# Shaping a minibinder for a calcium-mediated lectin domain

The target is a calcium-mediated lectin domain-containing protein from Pseudomonadota, possibly a single domain of it: MPNPINVNISVTQPNVTLYIMVDTFAAYTQQATIQCPNQQTLTANGNGEGKRIGFWTYPISTPGIYSFQCLIQYNDGSGFKPSQAVASGAFSTLSLNQTVVFSEDAGDSDMNDCFVTFMWFASGVTPK

The starting design is a minibinder of 63 residues: GLNFYTVVRFAKNGDITMAMVKAKDLPADALNAENMSDDEILAYLKDPDEDVTFYIPVVAKDQ

This is the structural model for those sequences.
Amino acid sequence: MPNPINVNISVTQPNVTLYIMVDTFAAYTQQATIQCPNQQTLTANGNGEGKRIGFWTYPISTPGIYSFQCLIQYNDGSGFKPSQAVASGAFSTLSLNQTVVFSEDAGDSDMNDCFVTFMWFASGVTPK
Amino acid sequence: GLNFYTVVRFAKNGDITMAMVKAKDLPADALNAENMSDDEILAYLKDPDEDVTFYIPVVAKDQ
């Protein structure tokens, strides 16, 4: 049962911004807790169909592999319980890199109740 | 992929917003990154005159 799930983000260029965001497609309250390599903890809570519940930037100066740990939980009214979580493969081009953690809270419904997205852009264009 | 896409919106002011959508909900005229070259993607990232929206597929993890 992979919870928390470890995600390795490969950064191949200096001075990129990693975008981290959490989205829900769920009635139960979701909680995503992300442990960052700089020891920062990011936490998002919420529910809703297609709802953004978290958004952060994580600046990266040096190319390398950056390991994040994601704990995704749901609360059906009885307290938070671990979801089943899976990391996607990376969608990688020279200009864009994306990895997504997706999860299922309790049912036989879609494997898509809460998503944690990691994305960075490999260019001179600032993300801001 | 996994029947999901990240939708990414680049605003004229330089802001980036992202969300997750189901593949069945993609617009017919969606700009799908799977079908775009790096140069096309980069052109949209560089100093946009208009808000622009991309869809990036969630890809299966190689086992």

All structures and outcomes here are computational: they are predicted by a model, not measured in an assay.

## The site

The target offers a largely hydrophobic surface of strands, including Met21, Phe25, Phe91, Leu96, Phe115, Met119 and Phe121. The binder covers it with three strands, using backbone hydrogen bonds from its Met18 and Pro57 to target Arg52 and Gln98. A binder helix meets the target loop from Thr93 to Ser95.

Each round applies one or two swaps to the baseline, the best design so far.

## Strand 2 and the helix

In round 1, D15N ranks about level with the baseline. Binder Asp15, on strand 2, only grazes target Lys128, and asparagine makes no lasting contact. The negative charge seems to contribute little, and the swap is not kept.

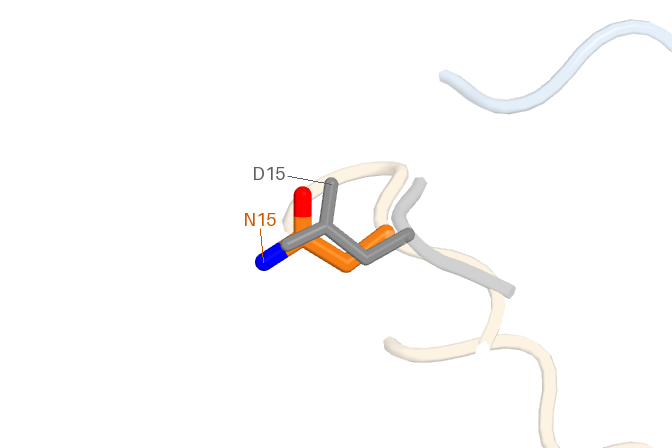
D15N, with the old side chain gray and the new one orange; target residues, blue in close-ups, are too distant to be drawn here. The close-ups each come from a single predicted structure, whose polar contacts are dashed; some don't hold up in repeat predictions, and the text doesn't count them.

Round 2, G14Y, leaves predicted binding about the same. Binder Gly14, also on strand 2, brushes target Pro127 and Lys128, while tyrosine brushes only Lys128. Some packing shifts elsewhere, but the large ring finds no target surface to cover. Glycine stays.

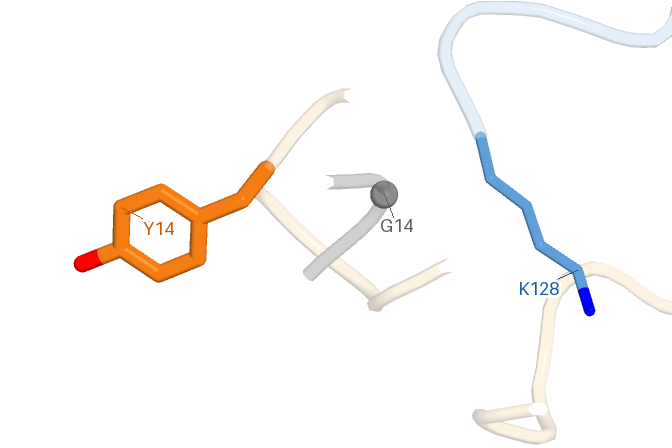
G14Y beside target Lys128.

Round 3 tries I41A+L45F, which scores on a par with the baseline. In the binder helix, position 41 remains marginal, while Phe45 keeps target Val125 and trades Phe121 for Ser95 and Leu96. Binder Asp38 loses its hydrogen bonds to target Thr93 and Ser95, so gains and losses may cancel. Neither swap is kept.

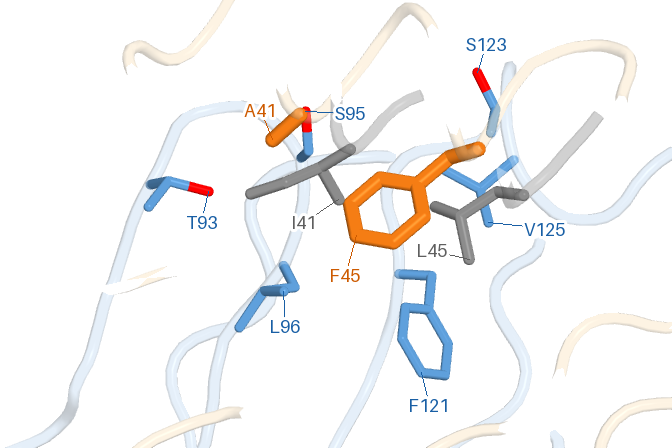
I41A+L45F with target Thr93, Ser95, Leu96, Phe121 and Val125.

## The charged contacts

In round 4, K22P makes no clear difference to the ranking. Binder Lys22, on strand 2, lies against target Phe25 and forms a salt bridge with target Glu49. Proline gives up both, which suggests they are dispensable; an exposed salt bridge often earns little because water competes for both charges. The baseline stands.

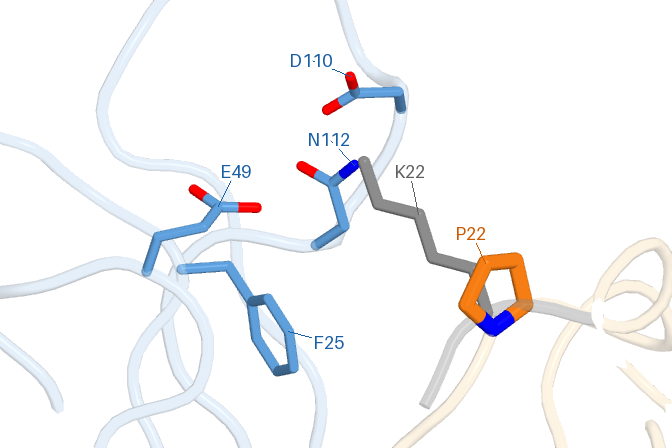
K22P with target Phe25, Glu49, Asp110 and Asn112.

Round 5, K22L+E34L, is predicted to weaken binding and is dropped. The model cannot place this binder reliably, so there are no new contacts to interpret. Losing the salt bridge is an unlikely explanation, since proline loses it too. The cost may come from leucine at 22 or from replacing binder Glu34, a loop residue that skims target Phe91.

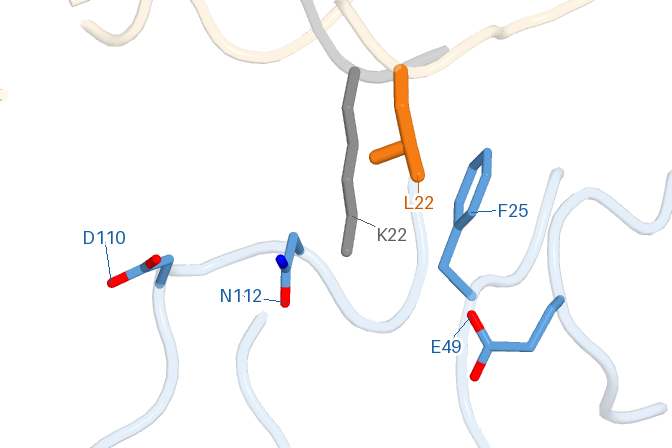
K22L with target Phe25, Glu49, Asp110 and Asn112.

With D38V in round 6, the design ranks lower. Binder Asp38, in the helix, hydrogen bonds to target Thr93 and Ser95 and to the backbone of Leu94 and Ser95. Valine retains only packing against Leu94. A carboxylate suits a loop offering hydroxyls and backbone amides, and losing that match probably explains the decline. Aspartate stays.

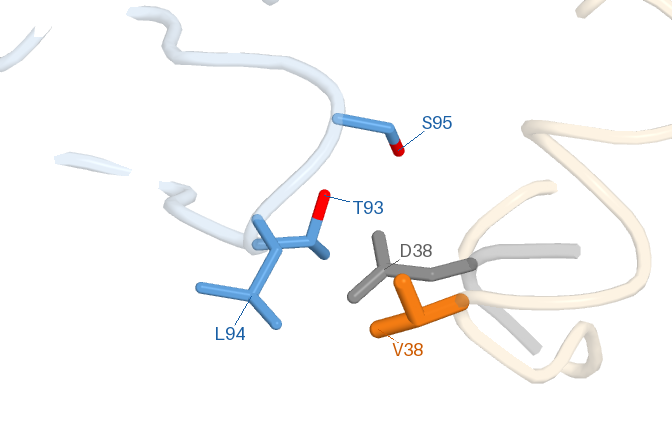
D38V at target Thr93, Leu94 and Ser95.

## The strands and their surroundings

Round 7, I56F+K61R, scores about the same as the baseline. On binder strand 3, Phe56 keeps isoleucine's packing with target Phe91 and Leu96 but loses Gln98 and Met119. In the binder's tail, Arg61 preserves the positive charge and the contact with target Ser88, though not Gly89. Both swaps conserve chemical character, which may be why the pair is tolerated. Neither is adopted.

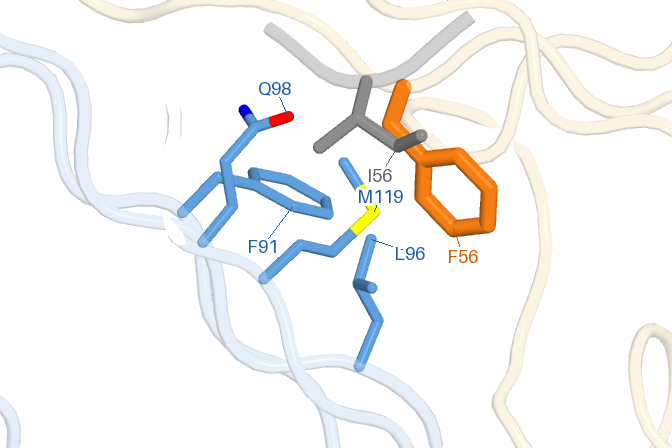
I56F among target Phe91, Leu96, Gln98 and Met119.

In round 8, M18D+V59M is less likely to bind, by the model, and is discarded. Binder Met18, on strand 2, nestles among target Tyr19, Met21, Met119 and Phe121. Aspartate keeps the backbone hydrogen bond to target Arg52 and adds a salt bridge with it, but packs only against Met21. In the binder's tail, Met59 loses valine's backbone hydrogen bond to target Gly89 and its packing along Gly89, Ala90 and Phe91. A charge in a hydrophobic patch and a loosened tail are both plausible causes.

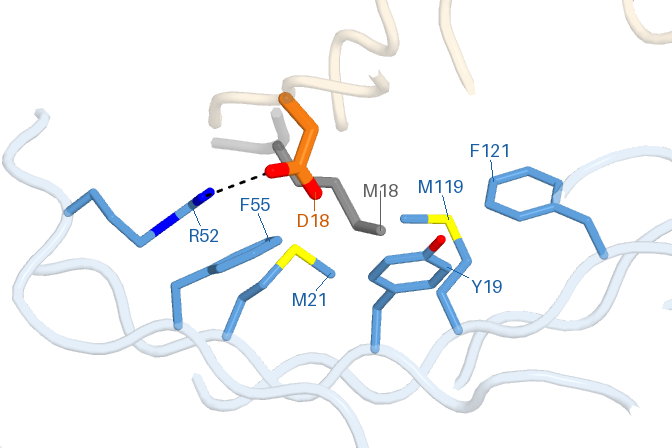
M18D with target Tyr19, Met21, Arg52, Phe55, Met119 and Phe121.

Round 9 brings F4M+M18Y, and predicted binding holds steady. On binder strand 1, Met4 keeps target Phe115 but loses Asn112. Binder Tyr18 loses target Tyr19 and Phe121, yet retains Met21, Met119 and the backbone bond to Arg52. A large uncharged side chain therefore seems an adequate substitute at 18, at least in this pairing. The baseline is unchanged.

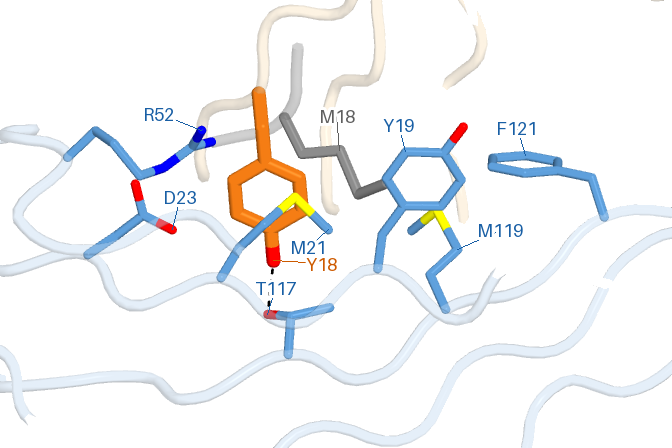
M18Y with target Tyr19, Met21, Arg52, Met119 and Phe121.

In round 10, A33G+I41V ranks alongside the baseline. Glycine removes the contact between binder Ala33, in a loop, and target Phe91. In the binder helix, Val41 settles against target Ser95, which isoleucine only brushes. These small changes may offset each other, and neither is carried forward.

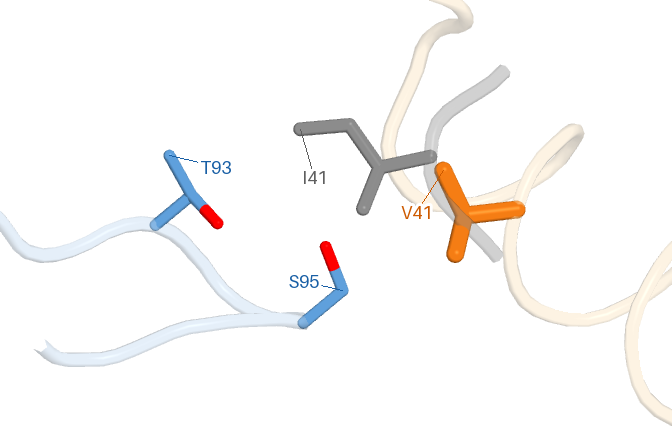
I41V beside target Thr93 and Ser95.

Round 11, V8I, is predicted to bind about as tightly as the baseline. Both side chains reach from binder strand 1 to target Met119, and the extra carbon finds no new partner. Valine stays.

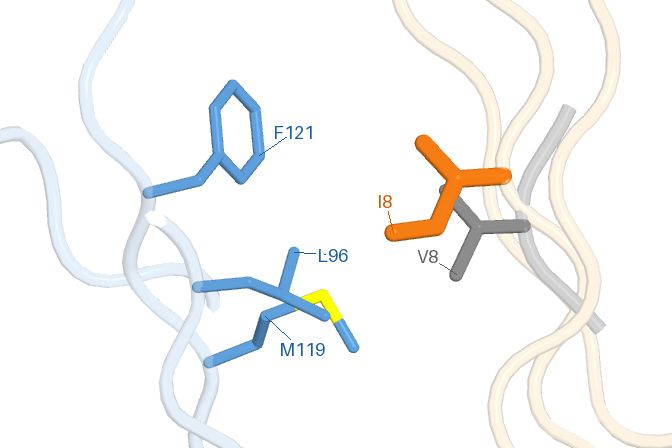
V8I with target Leu96, Met119 and Phe121.

## The binder loops and helix position 46

Round 12 tries K46N+V59K, which is predicted to strengthen binding. Binder position 46, in the helix, has no stable target contact before or after. Binder Lys59 keeps the backbone hydrogen bond to target Gly89 while giving up valine's packing. Elsewhere, binder Met20 gains a backbone hydrogen bond to target Asp23, and binder Val58 gains packing with target Phe102.

That Val58 contact also appears in rounds with no benefit, so it is a poor explanation alone, and neither swap can be credited separately. Both enter the new baseline.

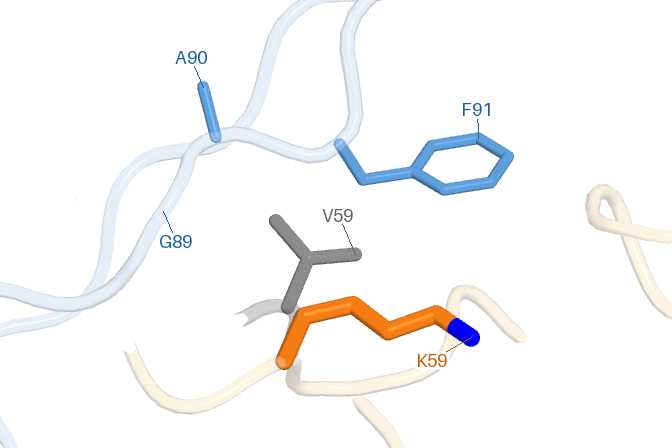
V59K alongside target Gly89, Ala90 and Phe91.

In round 13, E34F+N46Q scores below this baseline and is set aside. Neither new side chain holds a target contact. Binder Ala33 loses target Phe91, binder Met18 loses target Met119, and binder Met20 loses its bond to target Asp23. As in round 5, a hydrophobic replacement for binder Glu34 accompanies a decline. Glutamate may help the loop sit well, although both tests include a second swap.

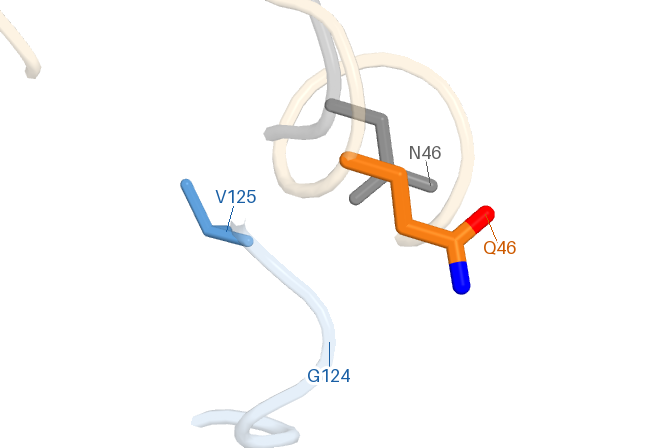
N46Q with target Gly124 and Val125.

With A33P in round 14, the design is predicted to bind more tightly. Binder Ala33 rests on target Phe91, whereas proline reaches both Phe91 and Leu96. Its ring adds nonpolar surface and restricts the backbone, so it plausibly fills this patch while steadying the loop. Among other shifts, binder Phe10 gains target Leu96, and the bond from binder Met20 to target Asp23 disappears, suggesting that it is not essential. A33P joins the baseline.

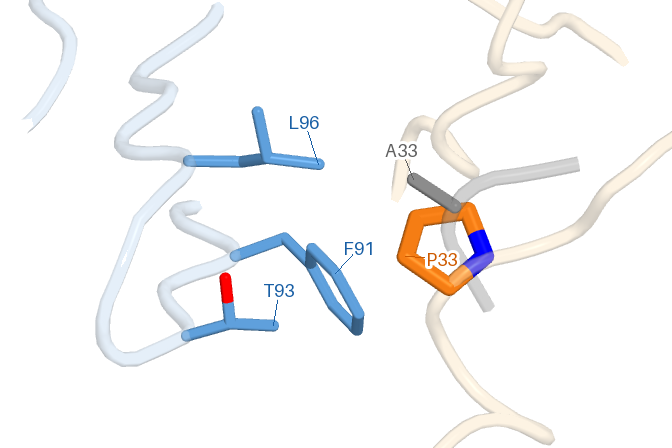
A33P with target Phe91, Thr93 and Leu96.

Round 15, K61H, ranks far lower. In this baseline, binder Lys61 only skims target Ser88 and Gly89; histidine does likewise and also brushes Ala87. Neighbouring binder Ala60 loses its packing with target Phe102, but the contacts hardly explain so large a drop. A long, positively charged side chain may matter, which would fit the tolerance of arginine in round 7. Lysine stays.

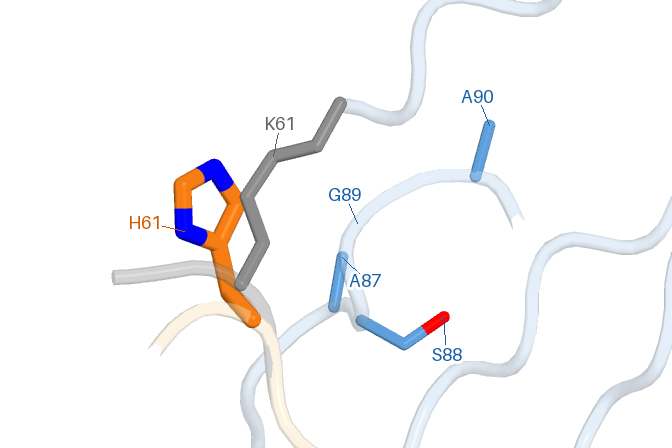
K61H near target Ala87, Ser88, Gly89 and Ala90.

## The flanks of the helix and strand 2

In round 16, D15E+L45I is predicted to bind more weakly. Binder position 15 stays clear of the target, and binder Ile45 packs against target Val125 as leucine does, so the contacts offer no explanation. Isoleucine branches close to the backbone and generally suits a helix less well, but the pair does not isolate that effect. Both swaps are dropped.

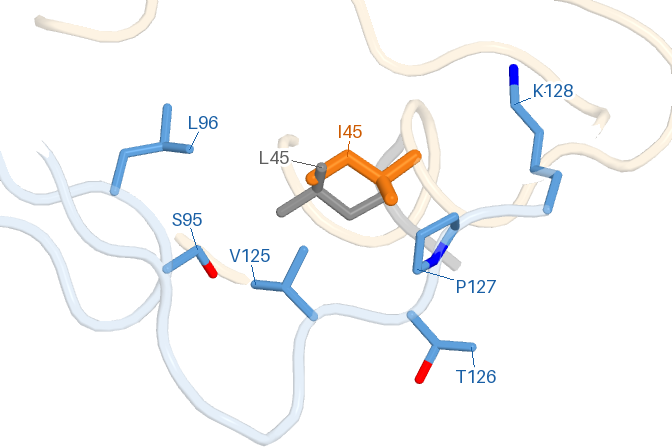
L45I with target Ser95, Leu96 and Val125 through Lys128.

Round 17, A19R, scores below the baseline and is not kept. On binder strand 2, alanine and arginine alike make only glancing contact with target Met21 and Arg52. Elsewhere, binder Thr6 shifts its packing from target Gln98 to Met119. Arginine gains no firm partner, and its charge may be repelled by target Arg52.

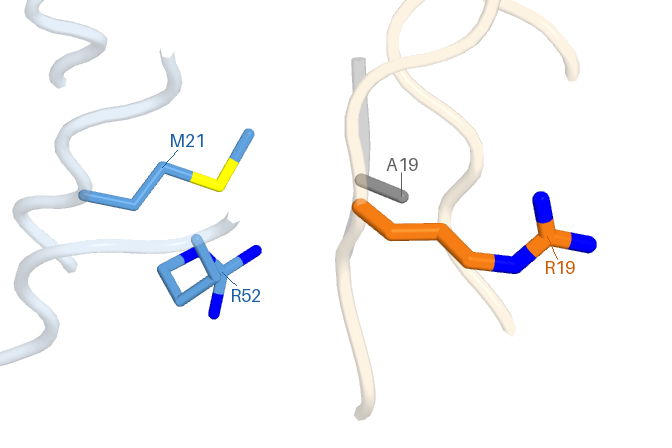
A19R beside target Met21 and Arg52.

## The whole interface

The best design carries A33P+K46N+V59K and ranks far higher than the start, with a confidently predicted interface: GLNFYTVVRFAKNGDITMAMVKAKDLPADALNPENMSDDEILAYLNDPDEDVTFYIPVKAKDQ

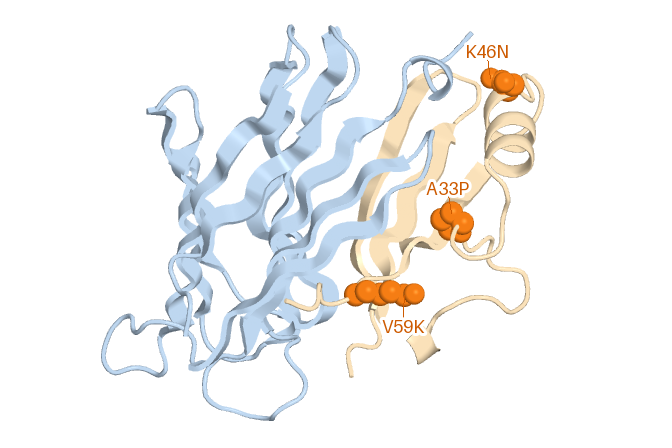
The final complex, with the target pale blue, the binder pale orange and the side chains of A33P+K46N+V59K as orange spheres.

The predictions favor a binder that covers the target's hydrophobic strands with nonpolar side chains. Binder Phe4 and Met20 cover target Phe25 and Phe115, binder Val8, Phe10 and Ile16 meet target Phe121, and binder Met18 lies against target Met21 and Met119. Binder Pro33 and Ile56 share target Phe91 and Leu96, and proline at 33 is the only swap predicted to help when made alone. Other uncharged side chains tried at 4, 8, 18 and 56 are tolerated without apparent benefit.

Among polar features, the model favors aspartate at binder position 38 against the target's Leu94 loop, and the best design keeps the backbone hydrogen bonds to target Arg52 and Gln98. The model also favors binder Asn46 and Lys59 as a pair, lysine or perhaps arginine at 61, and probably glutamate at 34. The salt bridge from binder Lys22 appears optional.

The predictions argue against histidine at 61 above all, then valine at 38 and arginine at 19. With less certainty, because the swaps come in pairs, they also disfavor aspartate at 18, hydrophobic residues at 34 and isoleucine at 45.